The target is a DUF3842 family protein from Eubacteriales.

Target sequence: MRIAVIDGQGGGIGKSIVEKLRKELMEDIEIVALGTNSLATSFMMKAGANEGATGENAIVYNSSKVHIIIGAIGIIAANSMLGELTPTMAKAIAESPAKKVLLPLNRCNIEVVGVDKSEPLPHLIDKVVQSIKESMKRC

Starting binder sequence: HNHGNYENVSGEELVEALLIALRLSPPSDYEQVKQEFLGVARQMKSENQEEVLRLLAAAPAEGPRREAIDAFIAEFKALRAAGLQ

Predicted complex (target, then binder):
């Protein structure tokens, strides 16, 4: 199973996701880290991604070549992350046939109704890992 | 929340990430990589900034990567000197 983790800015969310995936699933998955900037890519690589690539073309190219895409919900929102997530990136991610497993992080411009706004990031990441495990059972 | 907060990033973590970024990037991207990492480094605690400079000075690298590291060191020193005023 090939999984893309997409992040930008400081790469902290992506780093935490990759770290937990590697810890829980070990070598059963292949992780491609896709950063909007080189810092984010590098932190995800340090956390245990198998491959990494940076920039719009990398994200567009790889978005259709994975089974699952993981990131904050902002990765499908044009010009999120103070413009680091370009409209072209958002379109490619959203239109990908891959399953999108998105964290509903409360940001100034996006509110996801029906979620527990007080739920801490580690708990959200645990739910991501469970979703991946469920997807592996179907394959 | 504070996934963009860099004050607690160690010098070792930043240097390792920078070296990875240079390995993954073609030389034509090194200026952009440098600018991205300078933005993070200047937000770090002073003792961690000193560690970055020490580790990069000692880092084994050749060719375009050595040039990029040296440029980073020079620009980082200049930014730190400007911030002391």
């Amino acid at each position: 199973m090939r999984i893309a983790v997409i992040d930008g800015q400081g790469g902290g969310i992506g780093k935490s996701i990759v770290e937990k995936l590697r810890k829980e699933l070990m070598e059963d998955i292949e992780i491609v880290a896709l950063g909007t900037n080189s810092l984010a890519t590098s932190f995800m690589m340090k956390a245990g991604a198998n491959e990494g690539a940076t920039g719009e073309n990398a994200i567009v190219y790889n978005s259709s070549k994975v089974h699952i895409i993981i990131g904050a919900i902002g990765i499908i929102a044009a010009n999120s992350m103070l413009g680091e997530l370009t409209p072209t990136m958002a379109k490619a991610i959203a239109e990908s046939p891959a399953k999108k497993v998105l964290l509903p992080l409360n940001r100034c411009n996006i509110e996801v109704v029906g979620v527990d706004k007080s739920e801490p990031l580690p708990h959200l990441i645990d739910k991501v890992v469970q979703s991946i495990k469920e997807s592996m059972k179907r394959c | 929340h504070n996934h963009g907060n860099y004050e607690n990033v160690s010098g070792e973590e930043l240097v390792e990430a920078l070296l990875i970024a240079l390995r993954l990037s073609p030389p034509s991207d090194y200026e952009q990589v440098k600018q991205e990492f300078l933005g993070v480094a200047r937000q770090m605690k002073s003792e961690n900034q000193e560690e970055v400079l020490r580790l990069l000075a000692a880092a084994p690298a050749e060719g375009p990567r050595r040039e990029a590291i040296d440029a980073f060191i020079a620009e980082f020193k200049a930014l730190r000197a400007a911030g002391l005023q």

All structures and shifts in binding described here are computed predictions, unconfirmed by measurement.

The first variant changes the binder's E to M at position 16 and A to E at position 17. In helix 1, E16 forms a salt bridge with target K46, while A17 touches target F43 and hydrogen-bonds through its backbone to S42. Is the pair affinity-enhancing, affinity-reducing or affinity-neutral?

Strongly affinity-reducing, by prediction. No reliable bound arrangement emerges. Losing the salt bridge or placing a charge beside F43 could be responsible. The starting design remains the parent, the best so far, on which each variant is built.

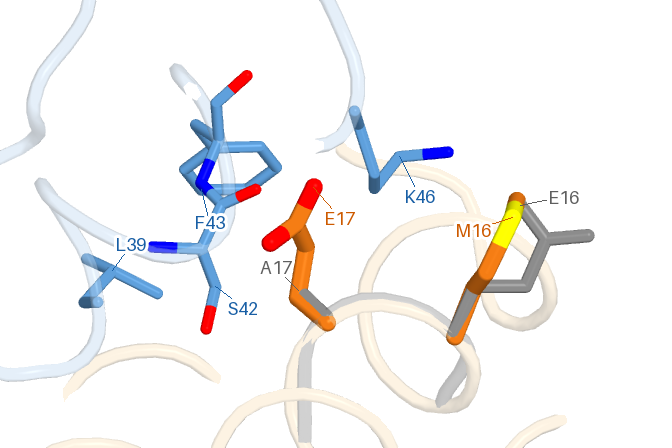
E to M at position 16 and A to E at position 17, overlaid on the parent's pose, with old side chains gray, new ones orange and target L39, S42, F43 and K46 blue. Throughout, dashed lines are the polar contacts of just the one model drawn; the text counts only contacts that most of the models share.

In binder helix 2, E36 touches target N37 and hydrogen-bonds to S38, while F37 rests against target S38 and L39. Would E to H at position 36 with F to Q at position 37 be worth keeping?

No, predicted binding declines sharply. The binder cannot be placed with confidence. Lost hydrogen bonds, lost ring packing or both may be the cause.

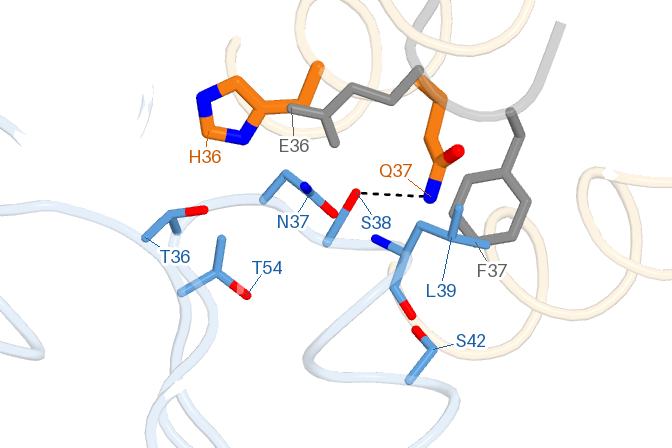
E to H at position 36 and F to Q at position 37, near target N37, S38 and L39.

Binder V33, in helix 2, only grazes target S38. Is binding up, down or flat after V to T at position 33?

Down, in the prediction. The bound position becomes uncertain, which valine's faint contact does not explain.

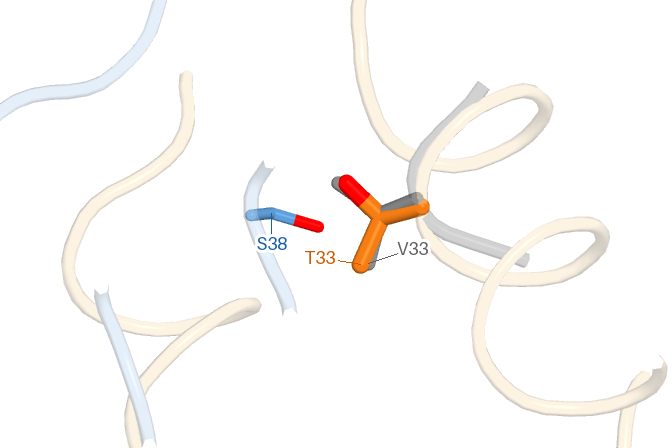
V to T at position 33, beside target S38.

Does F to H at position 37, replacing the binder's ring against target S38 and L39, hurt or help?

It is predicted to hurt greatly, leaving no dependable complex. Histidine is aromatic but smaller and more polar, so it probably covers the nonpolar L39 poorly.

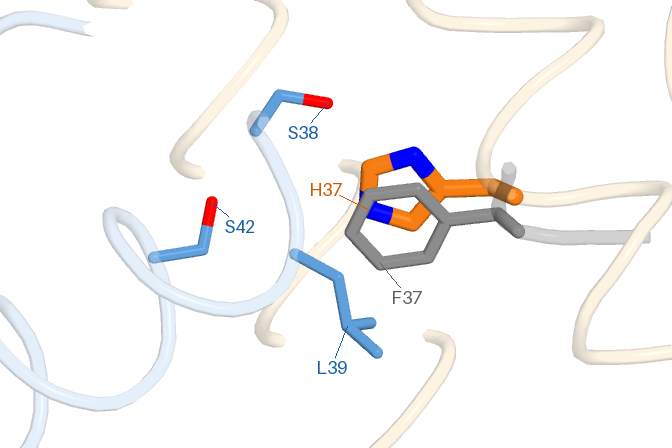
F to H at position 37, with target S38, L39 and S42.

Binder L24, in helix 1, lightly touches target T41, M45 and G52. Is L to V at position 24 an improvement or a regression?

Neither; predicted binding is on par, and the parent stays. Valine brushes T41 and G52 but no longer reaches M45, suggesting that this light touch contributes little.

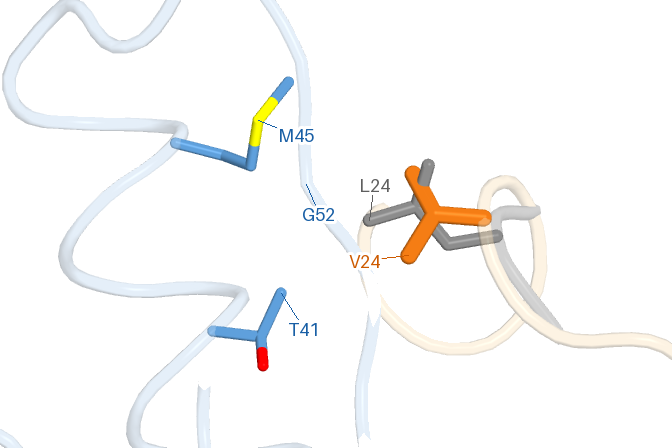
L to V at position 24, with target T41, M45 and G52.

What does L to Q at position 24, replacing the same leucine beside target T41, M45 and G52, do to the interaction?

It loosens the modelled interaction considerably, and new contacts cannot be assigned. A polar amide probably sheds water here without gaining hydrogen bonds in return.

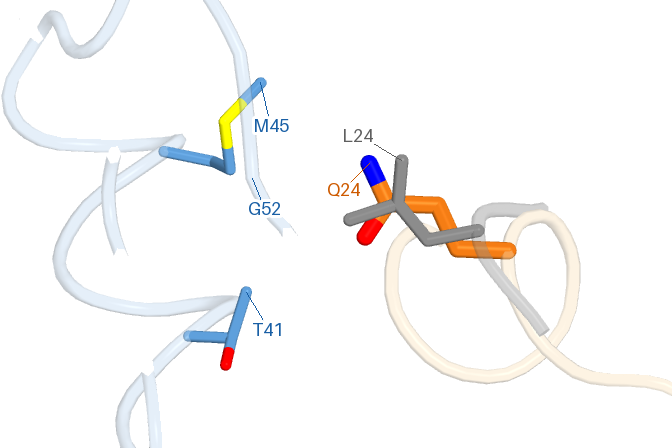
L to Q at position 24, with target T41, M45 and G52.

Binder L24 skims target T41, M45 and G52, and binder F37 covers target S38 and L39. Does L to M at position 24 with F to M at position 37 enhance affinity, reduce it or leave it alone?

It reduces predicted affinity, with no clear placement. Both replacements are nonpolar, so shape may matter at one or both positions.

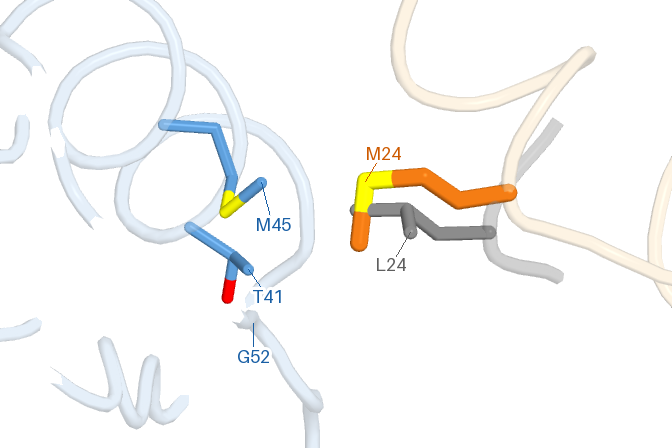
L to M at position 24, with target T41, M45 and G52.

Would F to I at position 37, where the binder's ring meets target S38 and L39, be worth keeping?

No, computed binding falls steeply, and the pose is unresolved. Isoleucine is hydrophobic, but its branched shape probably cannot stand in for a broad, flat ring.

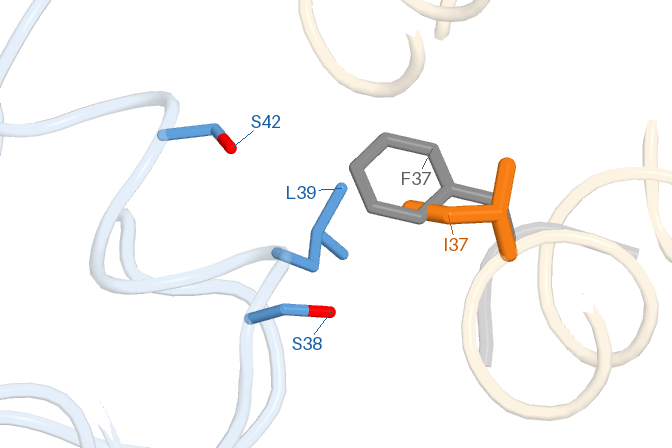
F to I at position 37, with target S38, L39 and S42.

The backbone of binder A21, in helix 1, hydrogen-bonds to target S42. Is binding up, down or flat after A to L at position 21?

Far down, by prediction. No convincing complex forms. The backbone bond implies a close approach that may leave no room for leucine.

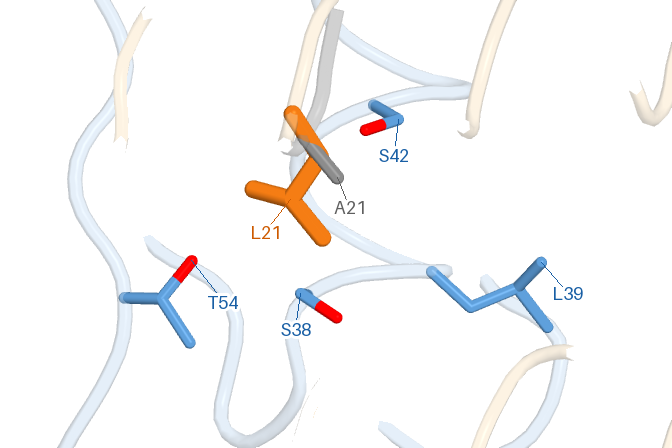
A to L at position 21, overlaid on the parent's pose, with target S38, L39, S42 and T54.

Does V to N at position 33, where the binder's valine just reaches target S38, hurt or help?

Neither; predicted binding is about the same, so the change is not carried forward. Asparagine gains a hydrogen bond to S38, but may merely be trading away a similar bond to water.

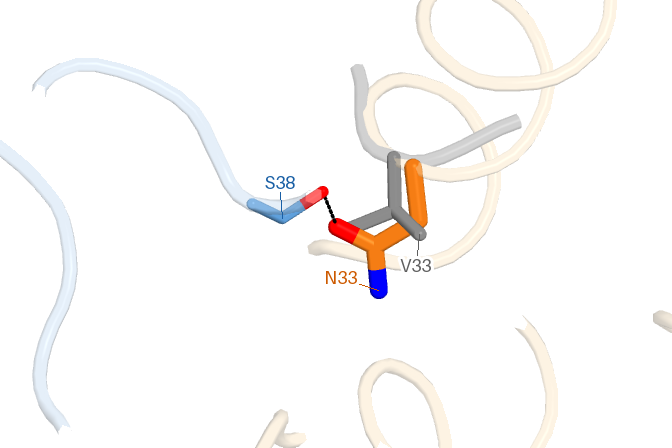
V to N at position 33, beside target S38.

Binder E16 lies along target K46 and pairs with its charge. Is E to W at position 16 an improvement or a regression?

A large predicted regression, without a trustworthy pose. Bulky, uncharged tryptophan cannot make the salt bridge, and both variants lacking E16 fare poorly, suggesting that the charge pair matters.

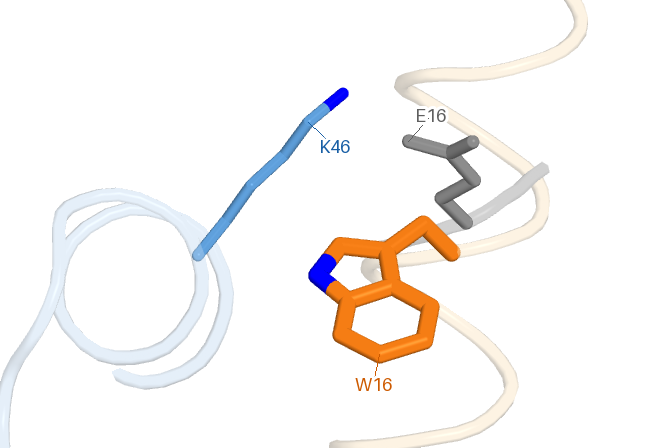
E to W at position 16, beside target K46.

Binder I20, in helix 1, presses against target S42, M45 and K46, while binder E36 touches target N37 and hydrogen-bonds to S38. What do I to E at position 20 and E to N at position 36 do to the interaction?

They greatly loosen it in the prediction, leaving the contacts uncertain. Glutamate may bury a charge against M45, and asparagine may fall short of S38, but their effects cannot be separated.

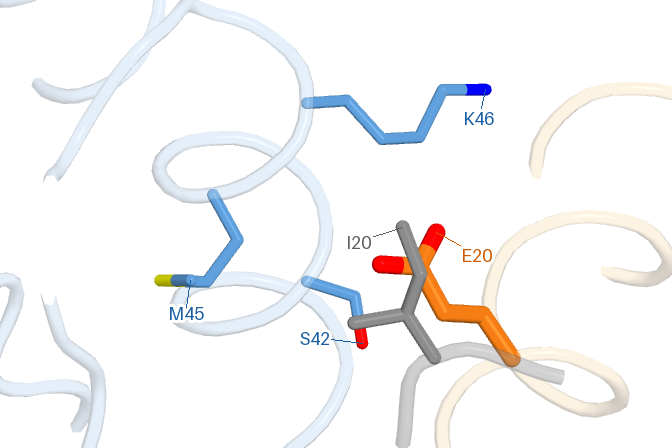
I to E at position 20, with target S42, M45 and K46.

Is F to S at position 37, removing the binder's ring from target S38 and L39, affinity-enhancing, affinity-reducing or affinity-neutral?

Affinity-reducing, as computed, with no settled arrangement. Serine probably leaves L39 uncovered. The contacts do not explain why it costs less than histidine or isoleucine.

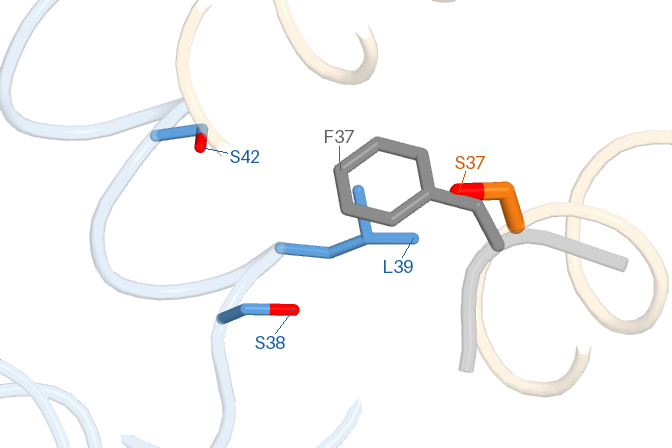
F to S at position 37, with target S38, L39 and S42.

Binder A21 makes a backbone hydrogen bond to target S42, and binder V33 grazes target S38. Would A to G at position 21 with V to M at position 33 be worth keeping?

No, binding is expected to decline, and the binder's placement is unclear. Glycine may destabilize the helix, or methionine may crowd S38.

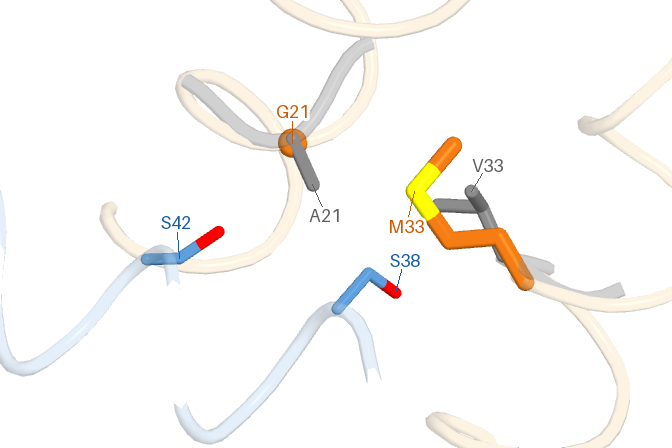
A to G at position 21 and V to M at position 33, with target S38 and S42.

Is binding up, down or flat after A to V at position 21, where the binder's backbone bonds to target S42?

Sharply down, in the prediction, with no reliable contacts to inspect. Together with the leucine result, this suggests that even modest extra bulk prevents a close approach.

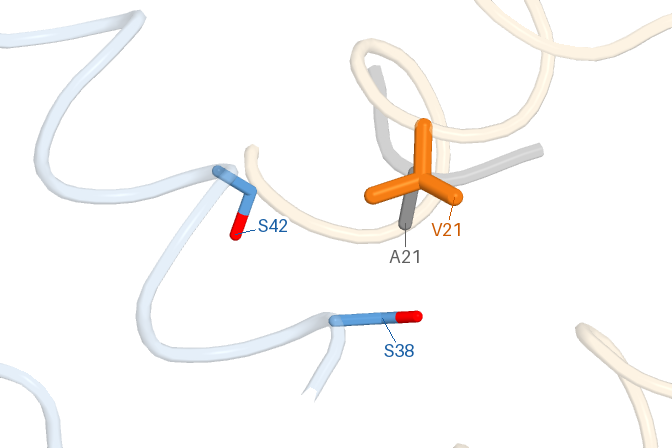
A to V at position 21, with target S38 and S42.

Binder A17 touches target F43 and makes a backbone hydrogen bond to S42. Does A to L at position 17 hurt or help?

It helps predicted binding greatly, and this variant becomes the parent. Leucine keeps the hydrogen bond and nestles against target L39, S42, F43 and K46, probably filling a largely nonpolar space that alanine leaves open. Elsewhere, binder E13 gains a salt bridge with target K46, and binder L24 settles onto target M45.

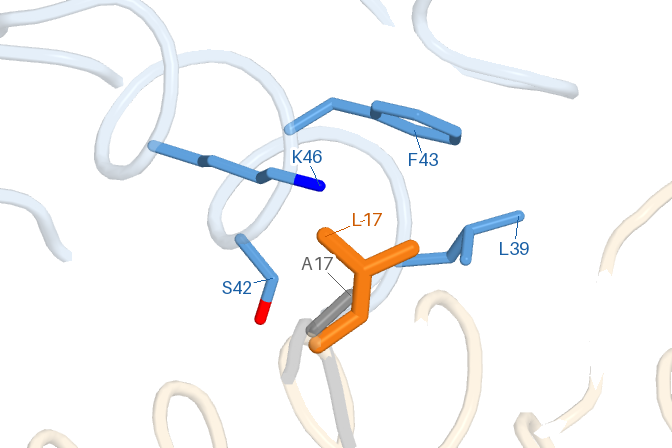
A to L at position 17, with target L39, S42, F43 and K46.

With binder L24 now resting on target M45, is L to I at position 24 an improvement or a regression?

A predicted improvement, carried forward alongside L17. Isoleucine sits against target T41, M45 and G52, although binder H3 loses contact with target I13. Its different branching probably fits this patch better than leucine's, with more reach than valine, which was tried on the earlier parent.

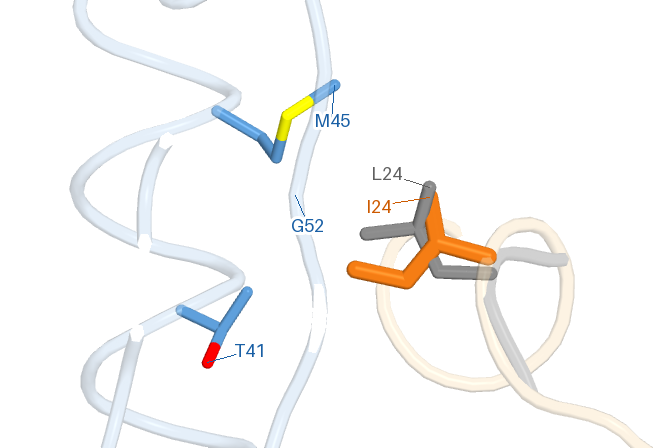
L to I at position 24, with target T41, M45 and G52.

In this parent, binder L14 in helix 1 has no steady target contact, and V40 in helix 2 only brushes target L39. What do L to M at position 14 and V to A at position 40 do to the interaction?

They tighten the predicted interaction greatly, and both are kept. A40 lies against target L39, which M14 lightly touches. Binder H3 gains a backbone hydrogen bond to target E84, and binder Y6 bonds to the backbone of target Q9. The smaller alanine may let the binder settle closer, but neither change is tested alone.

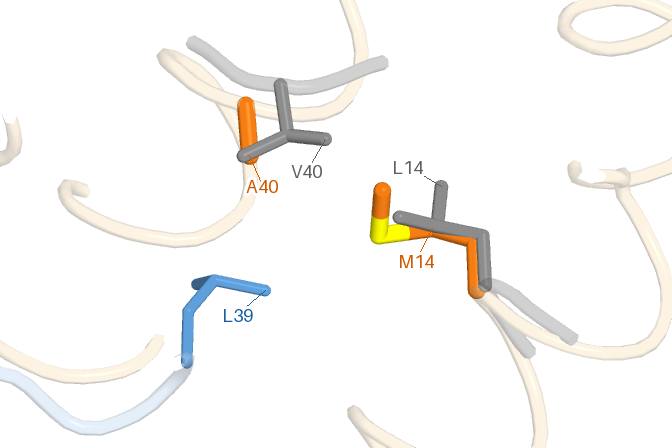
L to M at position 14 and V to A at position 40, with target L39.

The best design overall carries M14, L17, I24 and A40. Its interface is modelled with confidence, and it is predicted to bind far better than the start.

Final sequence: HNHGNYENVSGEEMVELLLIALRISPPSDYEQVKQEFLGAARQMKSENQEEVLRLLAAAPAEGPRREAIDAFIAEFKALRAAGLQ

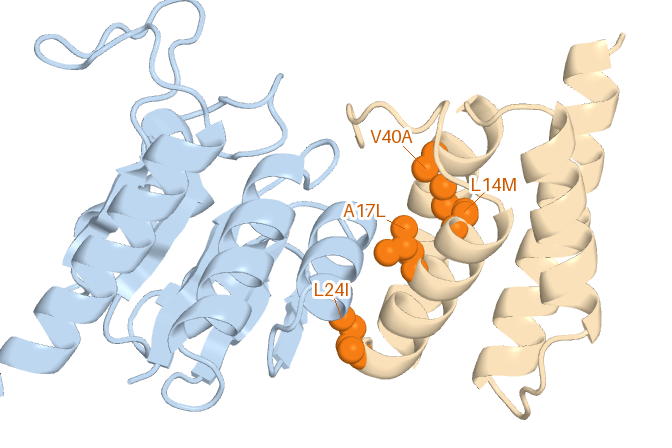
The final complex, with the target pale blue, the binder pale orange and side chains that differ from the start as orange spheres.

The predictions favor a binder that covers the target helix from S38 to K46 with well-fitted nonpolar side chains: leucine at binder position 17 against target S42 and F43, isoleucines at 20 and 24 around target M45, and phenylalanine at 37 over target S38 and L39. They favor a small alanine at 21, and alanine at 40 when paired with methionine at 14.

Polar contacts border this core. Binder E13 and E16 pair with target K46, binder E36 hydrogen-bonds to target S38, and binder H3 and Y6 reach target loops at E84 and Q9. The predictions argue against adding bulk at binder position 21, putting polar glutamine at 24, giving up the acid at 16, or replacing F37, even with another hydrophobic residue.